Biochemist: Which surface does this nanobody cover? The target is a DUF559 domain-containing protein from Parviterribacteraceae bacterium J379.

Target sequence: MPAGAGIARLRQYTRRYAHLPMGRTKSDAEALGLAVLDGVGIRIPSVNIKVAGEEADYVWHDARWIVEIDSRRWHHPAEDARKTAVWEHAGWTVRRVLSDDVYDRPHRLLAAIPPHLHQ

Starting nanobody, numbered sequentially along the chain: QVQLQESGGGLVQAGESLRLSCAASGGTSGIVLMGWFRQAPGKEREFVASIIRSGITKYAMDFVKGRFTISRDNSKNTLYLQMNSLKPEDTAVYYCAAVVLLLVGGEPVLEKYWGQGTQVTVSS

In silico complex, binder last:
């Protein structure tokens, strides 16, 4: 497979037409994200647990790292910023990934996890 | 290419159980997620349950209320849905689905496959 150029064309052809087996809800994107992480061999995070009093989507405790799967349809910028501030004040790294990107651009999820887990 | 073949549907009375099966064949080594969906007449297809390669399961929230169990037999490449205490509102075509993760030029790409569906009809 040619690098770069082949991927761009494949993404265009499959992006909107490739219906995944799940709806495109936040909850479905979270499950698909776990499948992506598991499929490439990344250690599965803790899921939907409280950190500093706020529920986080993906948590790697040892790395003090949170990944949030955000829905474009149900985003709340002020509430998202408040939760991020709470976690960062408590010493956590927080990354946010759009739920649509889990479906369409899963590399963005892989770019958001703790860097040392790529080994 | 993954091919999915469902079986186990049929007509049952309310309160009875059914076990759906989905046999996967073809290029199955890249499957990272399998799941069940259903579509009742006049409704959109809705998620029922999924299982990832490592065995973590997810269920549609309250409407299945612990009556359904998803499982997978990796040695047979077969997905199951055990449906207990069936109700008329569970009447639907049930679809098996699989997600394959490919690396295209080092980049992850997801492709999905659907089975043809199996009819489950629950009469009162």
């Amino acid at each position: 497979m040619p690098a770069g150029a082949g991927i761009a064309r494949l993404r265009q052809y499959t992006r909107r037409y490739a219906h995944l087996p799940m709806g495109r809800t936040k909850s479905d994107a979270e499950a698909l994200g776990l499948a992506v992480l598991d499929g490439v061999g990344i250690r599965i995070p803790s899921v939907n647990i409280k950190v500093a009093g706020e529920e986080a989507d993906y948590v790697w405790h040892d790395a003090r790292w949170i990944v949030e799967i955000d829905s474009r349809r149900w985003h709340h910028p002020a509430e998202d910023a408040r939760k991020t501030a709470v976690w960062e004040h408590a010493g956590w790294t927080v990354r946010r990934v759009l739920s649509d990107d889990v479906y369409d651009r899963p590399h963005r999820l892989l770019a958001a996890i703790p860097p040392h887990l790529h080994q | 290419q993954v091919q999915l073949q469902e079986s186990g549907g049929g007509l049952v009375q309310a309160g009875e159980s059914l076990r759906l099966s989905c046999a996967a064949s073809g290029g199955t080594s890249g499957i990272v997620l399998m799941g069940w969906f259903r579509q009742a007449p006049g409704k959109e297809r809705e998620f029922v349950a999924s299982i990832i390669r490592s065995g973590i399961t997810k269920y549609a929230m309250d409407f299945v209320k612990g009556r359904f169990t998803i499982s997978r037999d990796n040695s047979k490449n077969t997905l199951y849905l055990q449906m207990n205490s069936l109700k008329p509102e569970d009447t639907a075509v049930y679809y098996c689905a699989a997600v394959v993760l490919l690396l295209v030029g080092g980049e992850p790409v997801l492709e999905k496959y659907w089975g043809q569906g199996t009819q489950v009809t629950v009469s009162s």

Structural biologist: Mainly a helical face bearing the target's Ala31, Leu32, Ala35, Asp38 and Gly39, flanked by the loop around Pro21 and the helix carrying His107. The structures and outcomes here are computed predictions, plausible but untested by experiment.

Biochemist: What does K112L do in CDR3?

Structural biologist: It is superior to the start by the score and becomes the reference. The binder's Lys112 hydrogen-bonds to the backbone of the target's His19 and lies against Leu20 and Pro21. Leu112 has no lasting partner and the nanobody repositions, so the contacts don't explain the gain.

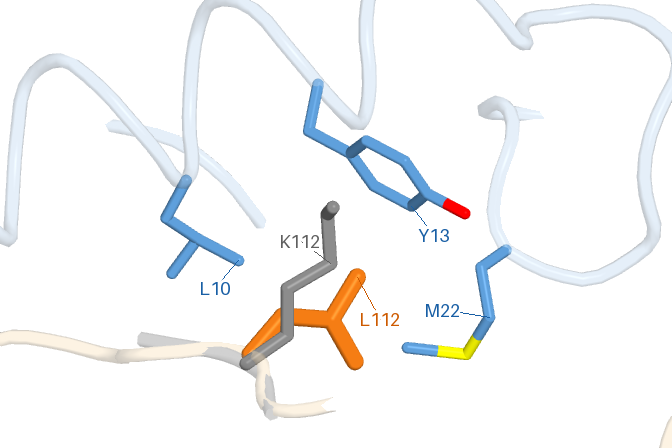
K112L near the target's Leu10, Tyr13 and Met22, with the old binder overlaid on the new pose (old side chain gray, new orange, target blue). In every panel, a dashed line is a polar contact in that particular model; only those that persist from model to model count as bonds in the text.

Biochemist: And L101W, in the same loop?

Structural biologist: That mutant is inferior. Leu101 only grazes the target's Val36 and Val40, while tryptophan presses on both and on Leu110. But the binder's Pro108 loses the target's Pro106, so the ring may be displacing the loop.

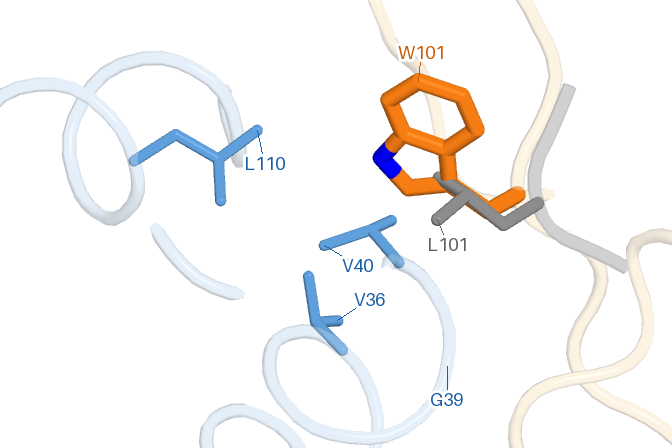
L101W with the target's Val36, Gly39, Val40 and Leu110.

Biochemist: What about E107V, also in CDR3?

Structural biologist: It is level with the reference, which stays. Valine gives up glutamate's hydrogen bond to the target's His107, and the binder's Pro108 again leaves Pro106. A new salt bridge from the binder's Glu111 to the target's Arg9 may compensate.

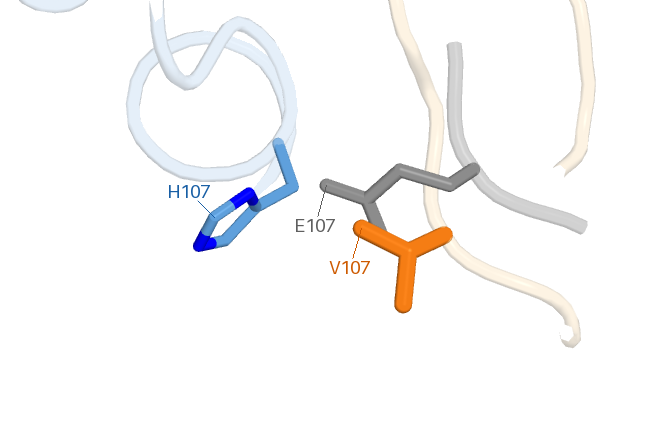
E107V beside the target's His107.

Biochemist: How does I52V fare in CDR2?

Structural biologist: By the score it is far inferior. Ile52 nestles against the target's Leu34, Ala35 and Asp38, and with valine the complex cannot be placed reliably. Just one carbon goes, which suggests that this spot needs filling snugly.

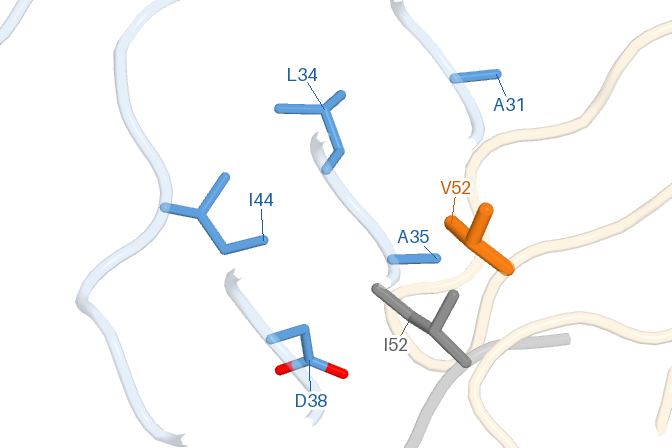
I52V among the target's Ala31, Leu34, Ala35, Asp38 and Ile44.

Biochemist: Back in CDR3, what comes of E111V?

Structural biologist: No real difference, so it isn't kept. Glu111 has no consistent partner in this reference, and valine merely brushes the target's Tyr17.

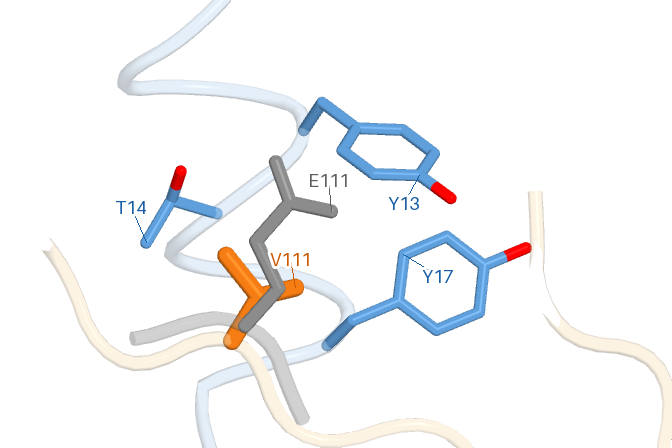
E111V near the target's Tyr13, Thr14 and Tyr17, with the old binder overlaid on the new pose.

Biochemist: And G30S+V32I+P108L, spanning CDR1 and CDR3?

Structural biologist: This mutant is superior, and all three changes carry forward. Position 30 stays off the target. Ile32 keeps valine's contacts with the target's Ala35 and Gly39 and adds Val36, while Leu108 keeps His107 and Leu110 but drops Pro106. The binder's own Leu110 trades Val36 for Tyr103, and its Phe47 meets Met22. Fuller hydrophobic packing may help, but no single change can take the credit.

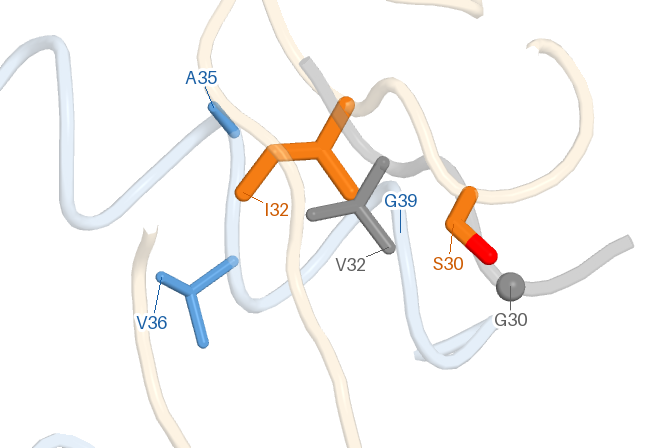
V32I and G30S with the target's Ala35, Val36 and Gly39.

Biochemist: What happens with K58R in CDR2?

Structural biologist: The score rates it superior, making it the new reference. Lysine hydrogen-bonds to the target's Ser27, whereas arginine forms a salt bridge with Asp28; both rest on Ala31. The longer, forked side chain probably pairs better with the carboxylate, outweighing the loss of Phe47's contact with Met22.

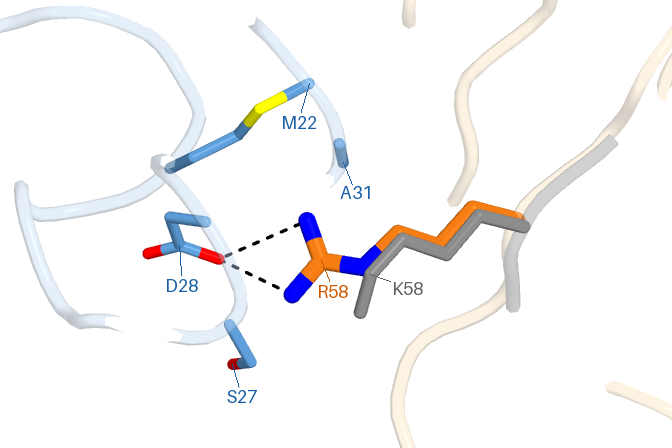
K58R with the target's Met22, Ser27, Asp28 and Ala31.

Biochemist: How about I32V+R58F+L112K, across all three CDRs?

Structural biologist: Far inferior. Val32 loses the target's Val36, and Phe58 keeps Ala31 but cannot pair with Asp28. Leu112, which by now rests on the target's Leu20, gives way to a lysine that only skims Pro21 and Met22. Any of these losses could contribute.

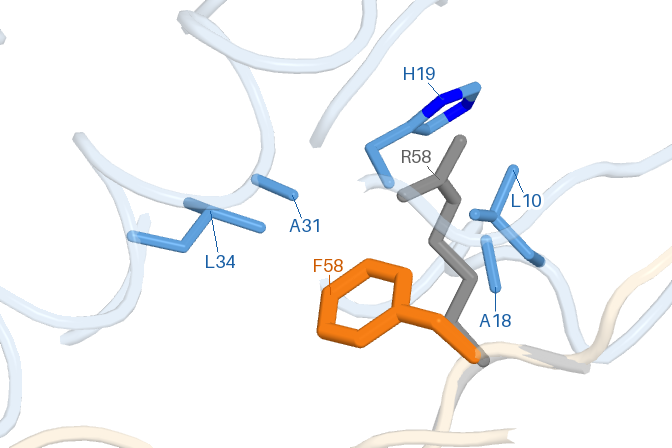
R58F with the target's Leu10, Ala18, His19, Ala31 and Leu34, the old binder overlaid on the new pose.

Biochemist: What does S50K do in CDR2?

Structural biologist: It falls far below the reference by the score. Ser50 makes no regular contact, and lysine scarcely reaches the target's Met22 and Ala31. The Arg58 bridge to Asp28 disappears, perhaps because a long, positive neighbour crowds or repels the arginine.

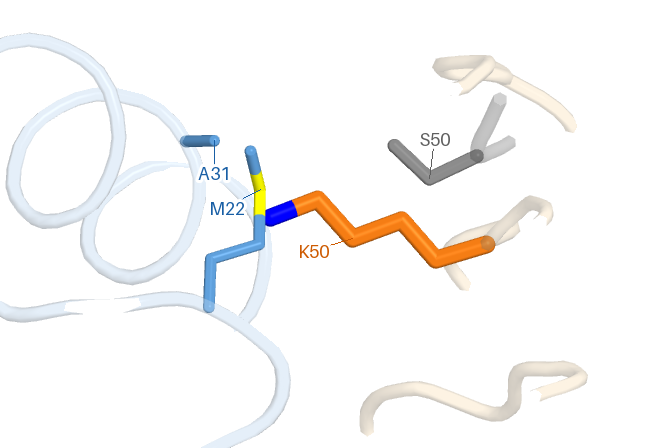
S50K near the target's Met22 and Ala31.

Biochemist: And S54D+V99F+V104A, in CDR2 and CDR3?

Structural biologist: This one is far inferior, with no dependable binding arrangement predicted. Ser54 hydrogen-bonds to the target's Asp38 through both backbone and side chain, so aspartate would put like charges together. That is a plausible cause, though Val99, lightly touching the target's Leu20 and Leu32, and Val104, grazing Arg9, change too.

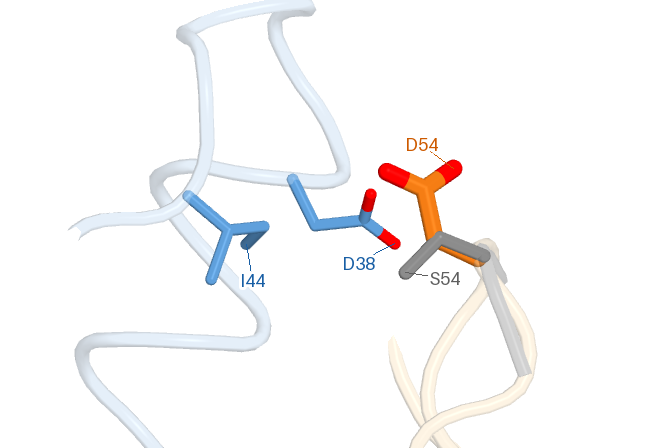
S54D by the target's Asp38 and Ile44, with the mutant overlaid on the reference pose.

Biochemist: What about I32L in CDR1?

Structural biologist: Leucine is inferior by the score. It meets the same target residues, Ala35, Val36 and Gly39, though the pose moves. Isoleucine's branching closer to the backbone may fit this helix better.

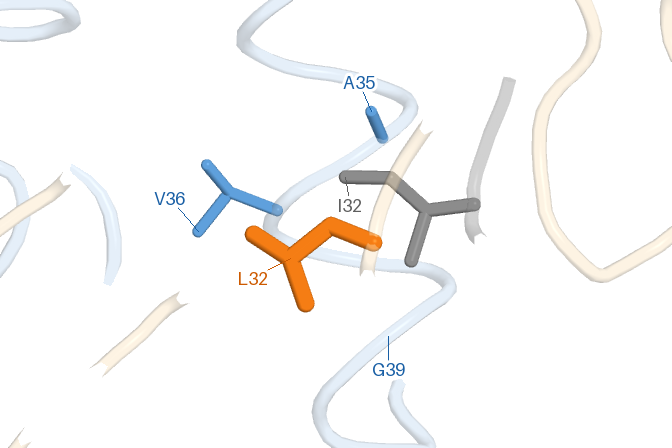
I32L against the target's Ala35, Val36 and Gly39.

Biochemist: How does V104I compare, in CDR3?

Structural biologist: It is roughly equal, and the reference stands. Isoleucine leans more fully on the target's Arg9 than valine does, to no evident benefit.

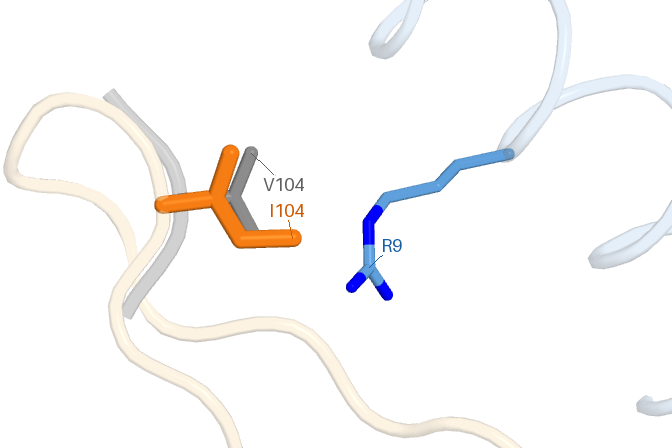
V104I beside the target's Arg9, with the old binder overlaid on the new pose.

Biochemist: And R58Y in CDR2?

Structural biologist: The result is inferior. Tyrosine retains the target's Ala31 but loses Asp28. The framework's Phe37 and Phe47 gain contacts with the target's Leu20 and Pro21, respectively, which apparently cannot make up for the salt bridge.

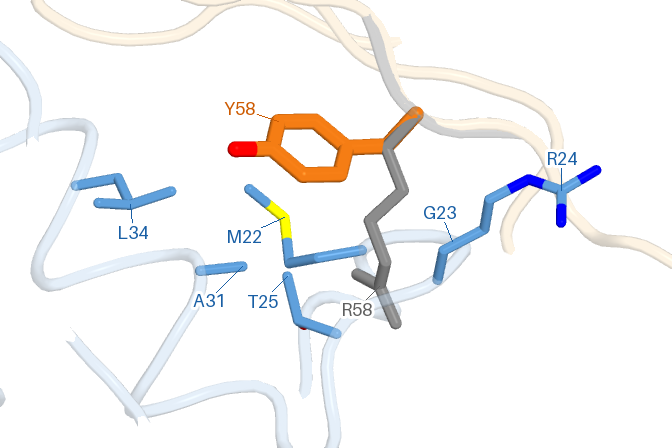
R58Y with the target's Met22, Gly23, Arg24, Thr25, Ala31 and Leu34, the old binder overlaid on the new pose.

Biochemist: What does L103R do in CDR3?

Structural biologist: The score hardly moves, and the change is left out. Neither side chain engages the target steadily, which may be why a charge is tolerated.

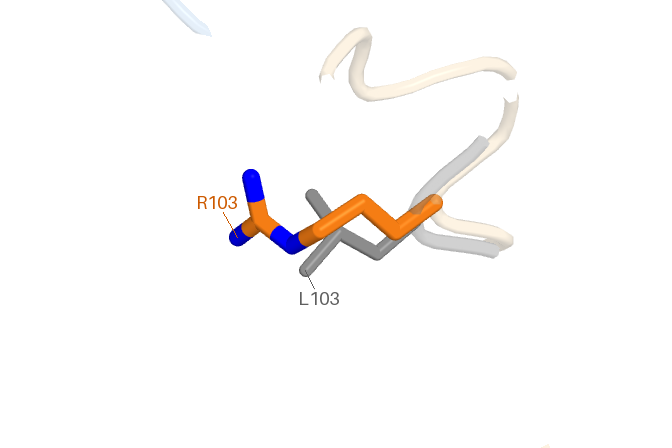
L103R, with the old binder overlaid on the new pose and no target residue near enough to draw.

Biochemist: What about I32V+R58F+L112D?

Structural biologist: It is inferior to the reference. Val32 again loses the target's Val36, Phe58 lies on Ala31 and Leu34 without the salt bridge, and Asp112 lets go of Leu20. The drop is smaller than with Lys112 in the otherwise identical mutant, so lysine seems the less welcome charge there.

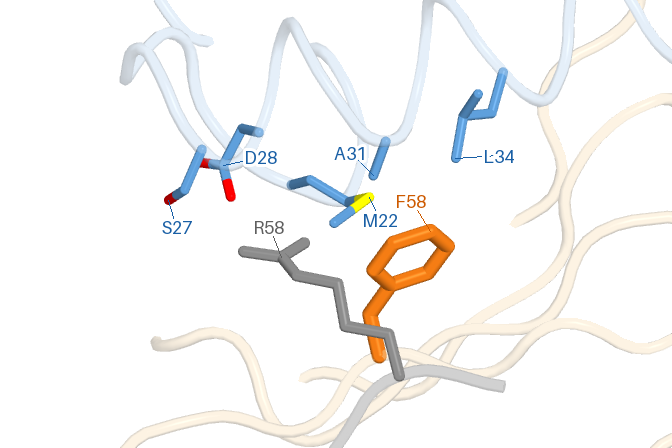
R58F with the target's Met22, Ser27, Asp28, Ala31 and Leu34.

Biochemist: And I32W+V104Q+L108Y, in CDR1 and CDR3?

Structural biologist: By the score that mutant is far inferior, and its placement is uncertain. Tryptophan may be too bulky for Ile32's seat on the target's Ala35, Val36 and Gly39. But its effect can't be separated from replacing Val104 near the target's Arg9 or Leu108 on His107.

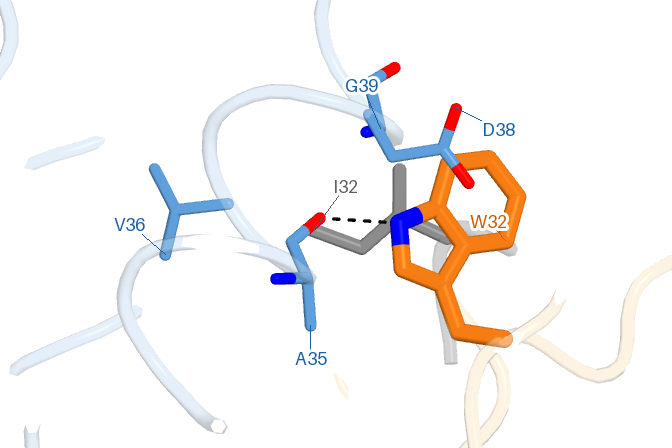
I32W with the target's Ala35, Val36, Asp38 and Gly39.

Biochemist: Which design comes out best overall?

Structural biologist: The one carrying G30S+V32I+K58R+P108L+K112L. It is far superior to the start by the score, with a confidently predicted interface.

Final sequence: QVQLQESGGGLVQAGESLRLSCAASGGTSSIILMGWFRQAPGKEREFVASIIRSGITRYAMDFVKGRFTISRDNSKNTLYLQMNSLKPEDTAVYYCAAVVLLLVGGELVLELYWGQGTQVTVSS

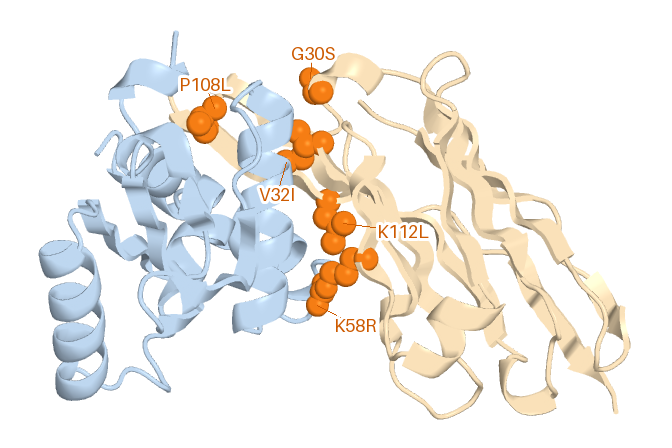
The final complex, target pale blue and binder pale orange, with side chains that differ from the start as orange spheres.

Biochemist: So what does this target want from a binder?

Structural biologist: The predictions favor closely fitted aliphatic side chains on the helix around the target's Ala35, with isoleucine at binder positions 32 and 52. Two target acids offer polar anchors: Asp28 pairs with the binder's Arg58, and Asp38 takes hydrogen bonds from Ser54 and the backbone of Arg53. In CDR3, leucines at 108, 110 and 112 cover the target's His107, Leu32 and Tyr103, and Leu20, respectively, while positions 103 and 111 appear more forgiving.

The predictions argue against valine at binder position 52, leucine at 32, an aromatic ring at 58, tryptophan at 101 and lysine at 50 or 112. Tryptophan at 32 and aspartate at 54 are also suspect, though seen only alongside other changes.